# Fitting a minibinder to a TNase-like domain

This site on a TNase-like domain-containing protein mixes acidic, basic and hydrophobic side chains. A binder has to cover nonpolar surface while compensating any charges it takes out of water. We follow an 86-residue minibinder through single swaps, each made in the best design so far, the parent sequence. All structures and outcomes here are computed, not measured.

Target sequence: MYEYRATILRVVDGDTVDVDIDLGFGIWQRSERVRIMGIDTPESRTSDEEEKVFGKAAKKRLTELLQEHTILMTEVNKAGEDMKGKFGRILGDFKTDNGTKVTEVLINEGHAVAYFGGAKEDVQKQHMINRERLIAEGIVKL

Starting binder: QEYYDYFDDDDGREGYADRLDEMEDLIRFLEREGSNSPLLQRLRRIRQQVDSARDARELDRALRAYYDFLDEFFYRYYYQQRLQQQ

Predicted structure:
Amino acid sequence: MYEYRATILRVVDGDTVDVDIDLGFGIWQRSERVRIMGIDTPESRTSDEEEKVFGKAAKKRLTELLQEHTILMTEVNKAGEDMKGKFGRILGDFKTDNGTKVTEVLINEGHAVAYFGGAKEDVQKQHMINRERLIAEGIVKL
Amino acid sequence: QEYYDYFDDDDGREGYADRLDEMEDLIRFLEREGSNSPLLQRLRRIRQQVDSARDARELDRALRAYYDFLDEFFYRYYYQQRLQQQ
């Protein structure tokens, strides 16, 4: 596991972020797309109007969490460079200066569901539960 | 045109054409690795769904299938290999 300072270029949705990565010594790896590992979030760019509302809420929350100083945590290794070259994506997570992982916050607040690949039937059921929570808490209004 | 607005509402720079280019690049990559793998066949079917989409709903379904394919590919190939090595 490696940690890098990252400059957030844009938050694409609740689980995808574009960054510049500070490799140290004035060397930067620019315009990299990061897929946040271990979570699934509702799609913010969809024709499903209800899902889009929740996807935009997750995206907004991730944007808030990634303000200022953000540390990218990734497993950059020999296979990692090959994987990035194939699809232009880095698999990782982010933490704030106090060490709080954004994946933990998004899951705990009901914006994300834990996901490590495979079928999404149970993930989708948890998203439906999370939707009712977010409405009840006043975070999302339909 | 309305469908593109849904995909571009945040930073306005993720275009439909860019996603098609990415998918075509990945198809060409898998073709160079050789022959009719199940992954290549699945991706070609998704590409066909994109080509045959007639409205925003059909296009959204095809693009969601593409992103689910990417997630499954990355997690299956990368993450499962690491878990099995532990």
């Amino acid at each position: 596991m490696y940690e890098y300072r990252a400059t957030i270029l844009r938050v694409v949705d609740g689980d995808t972020v574009d960054v510049d990565i500070d490799l140290g010594f004035g060397i930067w790896q620019r315009s990299e797309r990061v897929r946040i590992m271990g979570i699934d979030t509702p799609e913010s760019r969809t024709s499903d109007e209800e899902e889009k509302v929740f996807g935009k809420a997750a995206k907004k929350r991730l944007t808030e969490l990634l303000q200022e100083h953000t540390i990218l945590m990734t497993e950059v290794n020999k296979a990692g460079e090959d994987m990035k070259g194939k699809f232009g994506r880095i698999l990782g997570d982010f933490k704030t200066d106090n060490g709080t992982k954004v994946t933990e916050v998004l899951i705990n607040e009901g914006h994300a569901v834990a996901y490590f690949g495979g079928a999404k039937e149970d993930v989708q059921k948890q998203h439906m539960i999370n939707r009712e929570r977010l409405i009840a808490e006043g975070i999302v209004k339909l | 045109q309305e469908y593109y607005d849904y995909f571009d509402d945040d930073d306005g720079r993720e275009g439909y054409a860019d996603r098609l280019d990415e998918m075509e690049d990945l198809i060409r990559f898998l073709e160079r690795e050789g022959s009719n793998s199940p992954l290549l066949q699945r991706l070609r079917r998704i590409r066909q769904q994109v080509d045959s989409a007639r409205d925003a709903r059909e296009l959204d379904r095809a693009l969601r299938a593409y992103y689910d394919f990417l997630d499954e590919f990355f997690y299956r190939y990368y993450y499962q290999q690491r878990l099995q090595q532990q």

## 1. L26V

Binder L26, in helix 2, rests against target F87. With the parent sequence as the baseline, L26V leaves predicted affinity about level. Valine makes no steady contact, while binder Y78 picks up target M37. The leucine's contact seems dispensable here, but the parent stays.

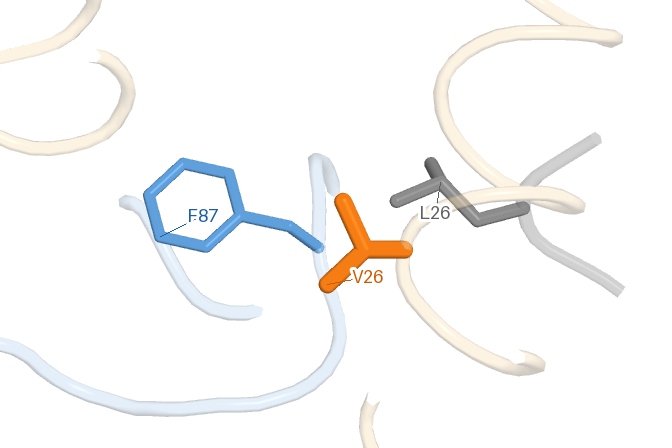
L26V beside target F87, with the old side chain gray, the new one orange and target residues blue. These views use one predicted model apiece and draw its polar contacts as dashes; the discussion ignores those that don't recur across predictions.

## 2. A56G

Binder A56, in helix 4, grazes target S47. The A56G mutant retains the parent's predicted affinity. Glycine also just brushes that serine, and a shifted pose pairs binder D18 and R19 with target R33 and E43, respectively. These bring no evident benefit, so alanine stays.

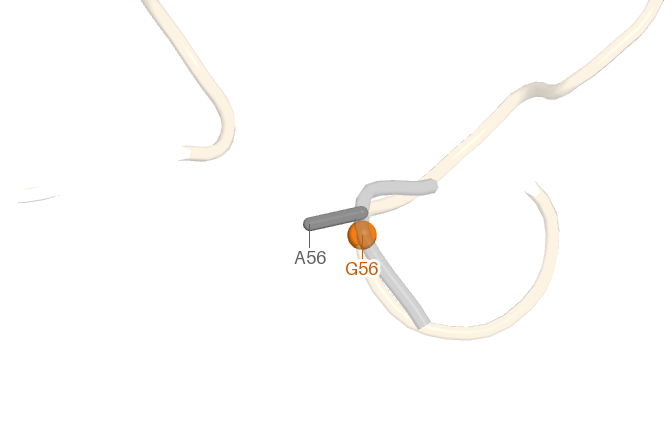
A56G, with no target residue near enough to draw.

## 3. F74W

Binder F74, in helix 4, lies against target F87 and R89. F74W is predicted to be neutral for binding. Tryptophan meets target R35, R89 and L91, apparently an even trade of contacts, and is not kept.

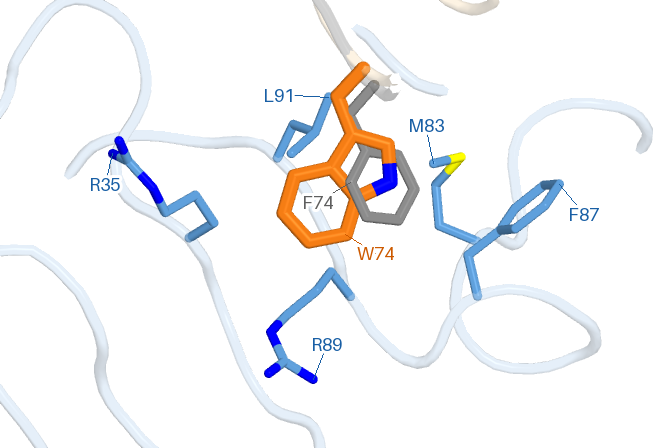
F74W among target R35, M83, F87, R89 and L91.

## 4. F29W

Binder F29, in helix 2, has no steady partner on the target. The F29W swap seems to do little to predicted binding. The pose shifts and tryptophan reaches target K86, perhaps too peripheral a contact to matter. The starting design remains the parent.

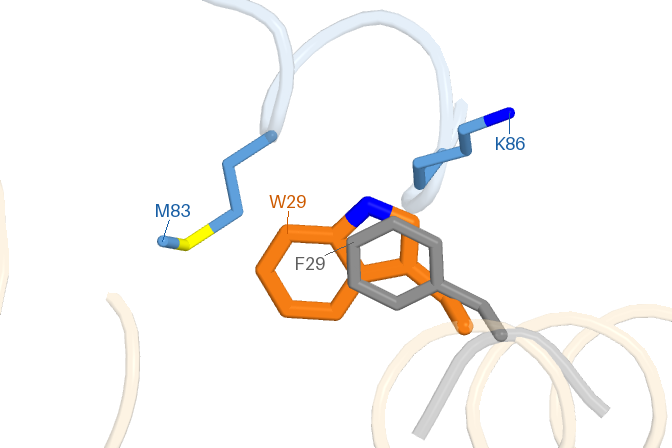
F29W near target M83 and K86.

## 5. F74L

We return to binder F74 and its contacts with target F87 and R89. Against the parent sequence, F74L raises predicted affinity greatly. Leucine settles against target R35, R89 and L91, and binder D18 gains a salt bridge to target R33. Tryptophan reaches the same residues without benefit, so shape probably matters: a compact aliphatic group may fit the arginine stems and the target's leucine better than a ring. F74L is carried forward.

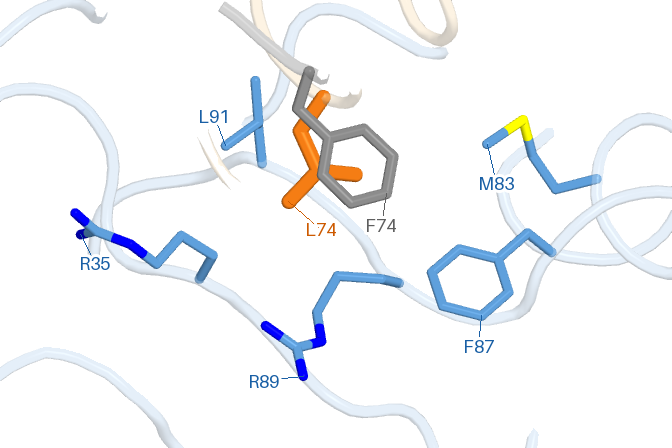
F74L among target R35, M83, F87, R89 and L91.

## 6. R82N

Binder R82, in helix 4, pairs with target E75 in the starting design but has no steady contact in this parent. With R82N, predicted affinity is diminished. Asparagine grazes target K78, and binder Y67 loses its hydrogen bond to target R45. The local contacts do not explain the decline.

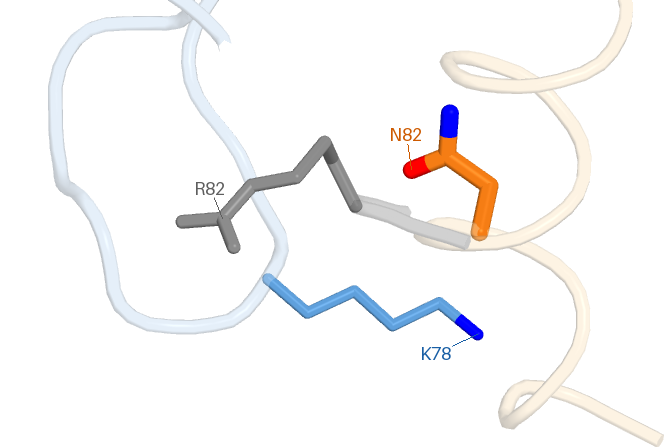
R82N near target K78, with the old binder laid onto the new pose.

## 7. D9S

Binder D9, in a loop, forms a salt bridge with target K56. D9S is predicted to be unfavorable for binding. Serine only brushes target R10 and R45 in a shifted pose, and binder D11, D18 and R19 lose polar contacts. The aspartate may help hold this whole region in register.

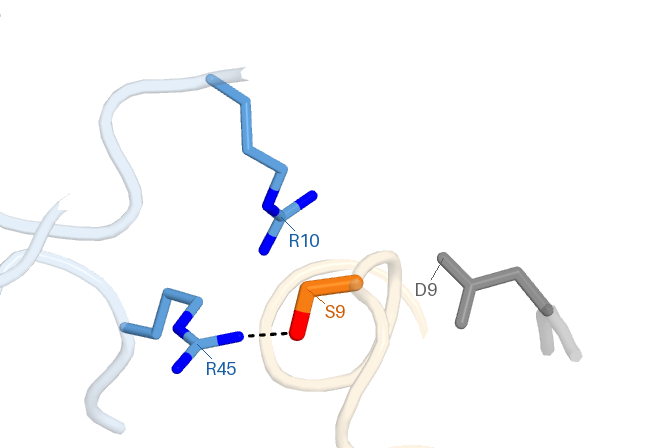
D9S near target R10 and R45, with the old binder laid onto the new pose.

## 8. L74K

Binder L74 sits against target R35, R89 and L91. The L74K swap seems to hurt predicted binding badly. The pose moves, lysine lies against target M37, F87 and L91, and binder L26, D60 and Y67 lose contacts. A positive charge is probably unwelcome beside the target's arginines.

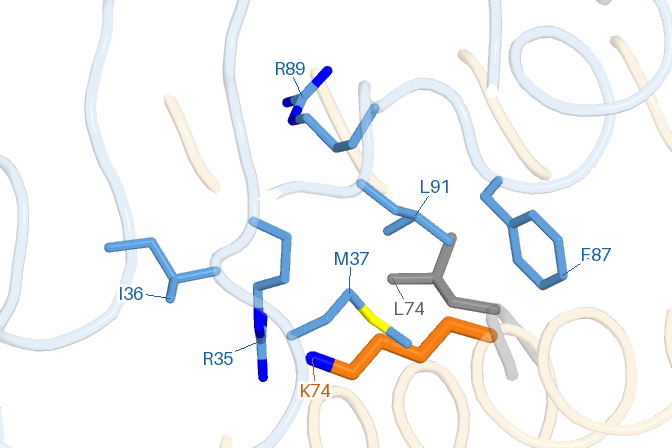
L74K among target R35, I36, M37, F87, R89 and L91.

## 9. Y75H

Binder Y75, in helix 4, contacts target M37, F116 and G117 and hydrogen-bonds to the backbone of target G38. Relative to the parent sequence, Y75H lowers predicted affinity. Histidine keeps that bond and touches target M37, Y115 and F116, but the pose shifts and binder D11, D18 and R19 lose polar contacts. Seating the smaller ring may come at the expense of distant interactions.

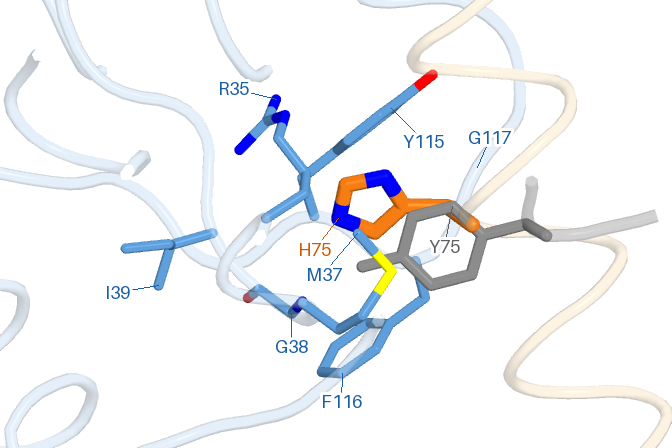
Y75H with target residues including M37, G38, Y115, F116 and G117.

## 10. E22Q

Binder E22, in helix 2, leans on target F87 and pairs with target R89. The E22Q mutant falls below the parent in predicted affinity. Glutamine scarcely reaches that arginine, and the pose shifts, with binder E14 replacing D18 as partner to target R33. Since the side chain's size hardly changes, the lost charge is the likely cause.

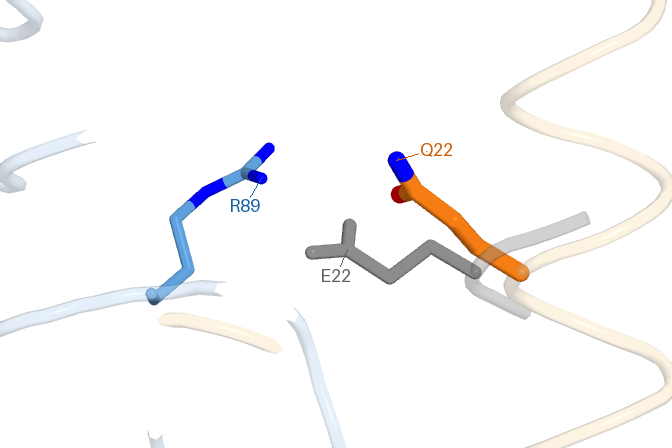
E22Q near target R89, with the old binder laid onto the new pose.

## 11. L26K

Binder L26 still rests on target F87. L26K is predicted to be unfavorable for binding. Lysine keeps the packing and adds a hydrogen bond to that residue's backbone, yet the pose shifts and binder D11, D18 and R19 lose polar contacts. Given that valine is tolerated in the starting design, lysine's charge or length is the probable trouble.

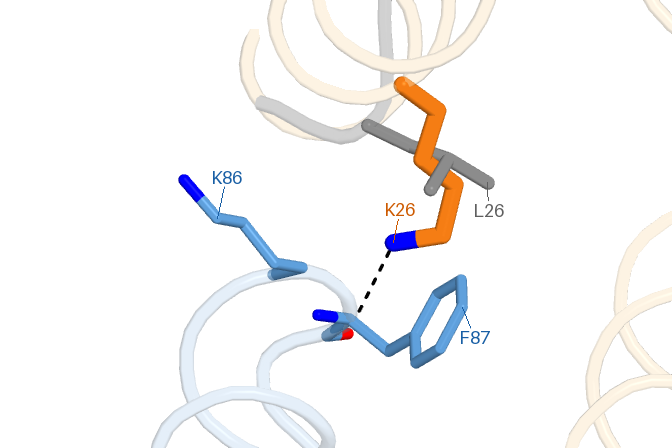
L26K beside target K86 and F87.

## 12. D11W

Binder D11, early in helix 2, forms a salt bridge with target K59. The D11W swap seems to hurt modelled binding. Tryptophan lies against target R45 in a shifted pose, and binder F73 reaches target F87. The added packing apparently cannot repay the lost charge pair.

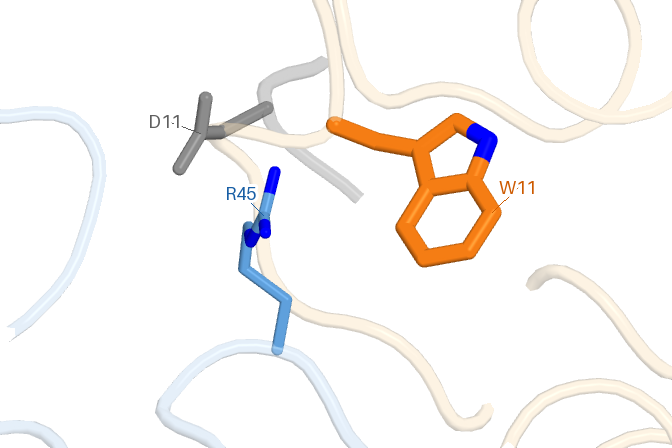
D11W near target R45, with the old binder laid onto the new pose.

## 13. Y67K

Binder Y67, in helix 4, lies against target E43 and hydrogen-bonds to target R45. Compared with the parent sequence, Y67K raises predicted affinity greatly. Lysine forms salt bridges with target D15 and D40, while binder D8 gains one with target K52. Pairing with the aspartates probably outweighs repulsion from nearby target R35 and K120. The parent is now F74L+Y67K.

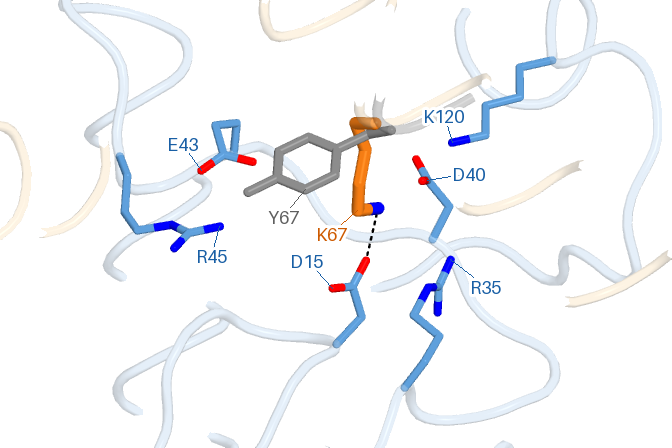
Y67K among target D15, R35, D40, E43, R45 and K120.

## 14. E72Q

Binder E72, in helix 4, makes no steady target contact. With E72Q, predicted affinity is diminished versus the new parent. Glutamine grazes target Y115 and G117, while binder E22 and R32 lose salt bridges to target R33 and D82. The effect may be indirect, as the local contacts offer no clear explanation.

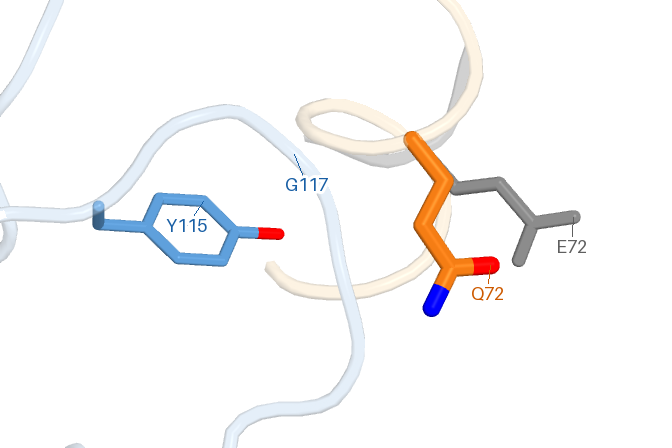
E72Q near target Y115 and G117.

## 15. L74D

Binder L74 again starts against target R35, R89 and L91. L74D is predicted to be unfavorable for binding. Aspartate still touches the latter two and forms a salt bridge with target R89, as does binder D71, but binder E22 loses that arginine. The new pairing seems a poor exchange for leucine's nonpolar fit and the existing bridge.

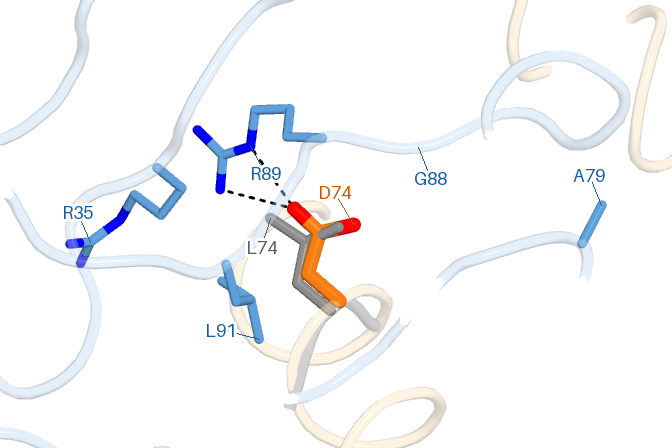
L74D among target R35, A79, G88, R89 and L91.

## 16. E22W

In this parent, binder E22 bridges target R33 and R89 and lies against target F87 and R89. The E22W swap seems to hurt predicted binding severely. The mutant cannot be placed reliably, so its contacts are unknown. Lost charge and added bulk plausibly both contribute.

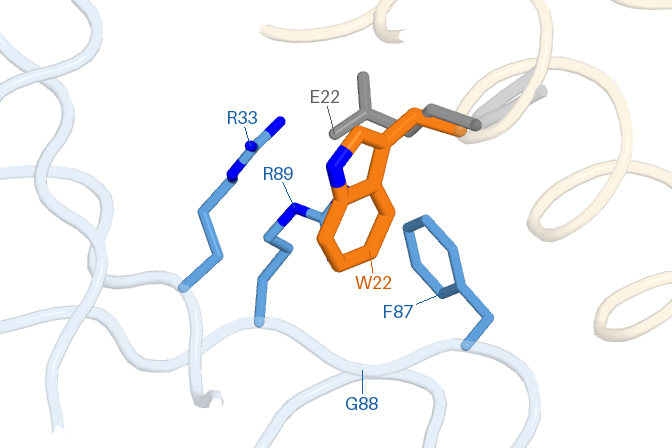
E22W laid onto the earlier design's pose, near target R33, F87, G88 and R89.

## 17. D60H

Binder D60, in helix 4, hydrogen-bonds to target T46 and S47 and to the backbone of target S47 and D48. With the parent sequence as the baseline, D60H lowers predicted affinity. Histidine keeps the bond to target T46 and rests on target D48, but gives up the other bonds. A small carboxylate probably suits this loop's hydrogen-bond donors better.

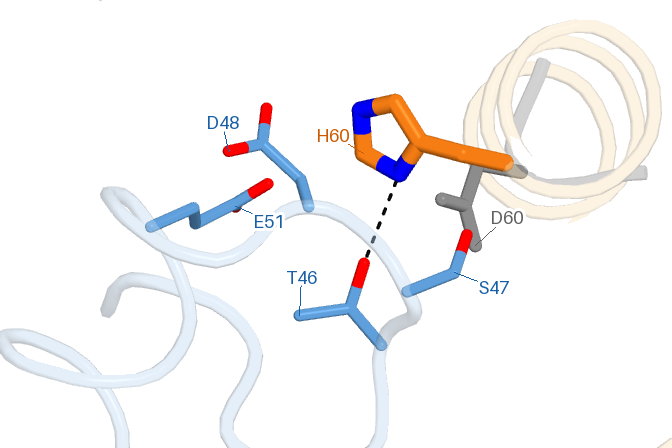
D60H beside target T46, S47, D48 and E51.

## What this target wants from a binder

The best design is F74L+Y67K, predicted to bind far better than the start, with a confidently modelled interface.

Final binder: QEYYDYFDDDDGREGYADRLDEMEDLIRFLEREGSNSPLLQRLRRIRQQVDSARDARELDRALRAYKDFLDEFLYRYYYQQRLQQQ

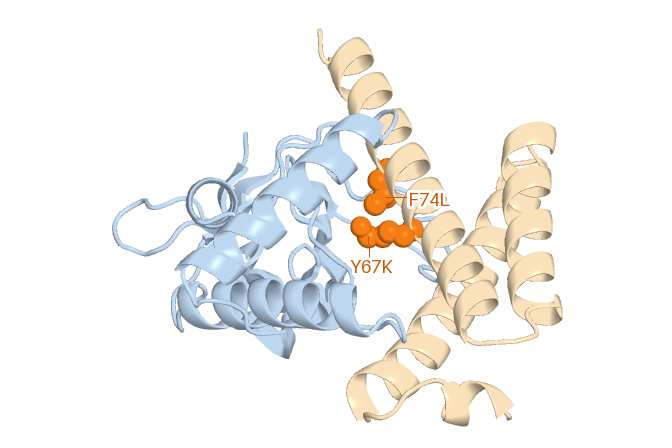
The final complex, with the target pale blue, the binder pale orange and the F74L+Y67K side chains as orange spheres.

The predictions favor an interface carried by binder helices 4 and 2. On helix 4, they favor a compact aliphatic side chain at 74, against target R35, R89 and L91, and lysine at 67, reaching target D15 and D40. Binder aspartate 60 and tyrosine 75 each suit their target loops better than histidine does.

On helix 2 and the preceding loop, they favor acids at binder positions 9, 11 and 22, which face target K56, K59 and the R33/R89 pair, respectively. Binder E72 and R82 also appear worth keeping, for less clear reasons. L26V, F29W and A56G are tolerated in the starting design but offer no predicted gain.

The predictions argue against either charge or an aromatic ring at binder position 74, lysine at 26, and trading paired acids for neutral or bulky residues. A new local contact is not enough, especially when making it disturbs polar contacts elsewhere.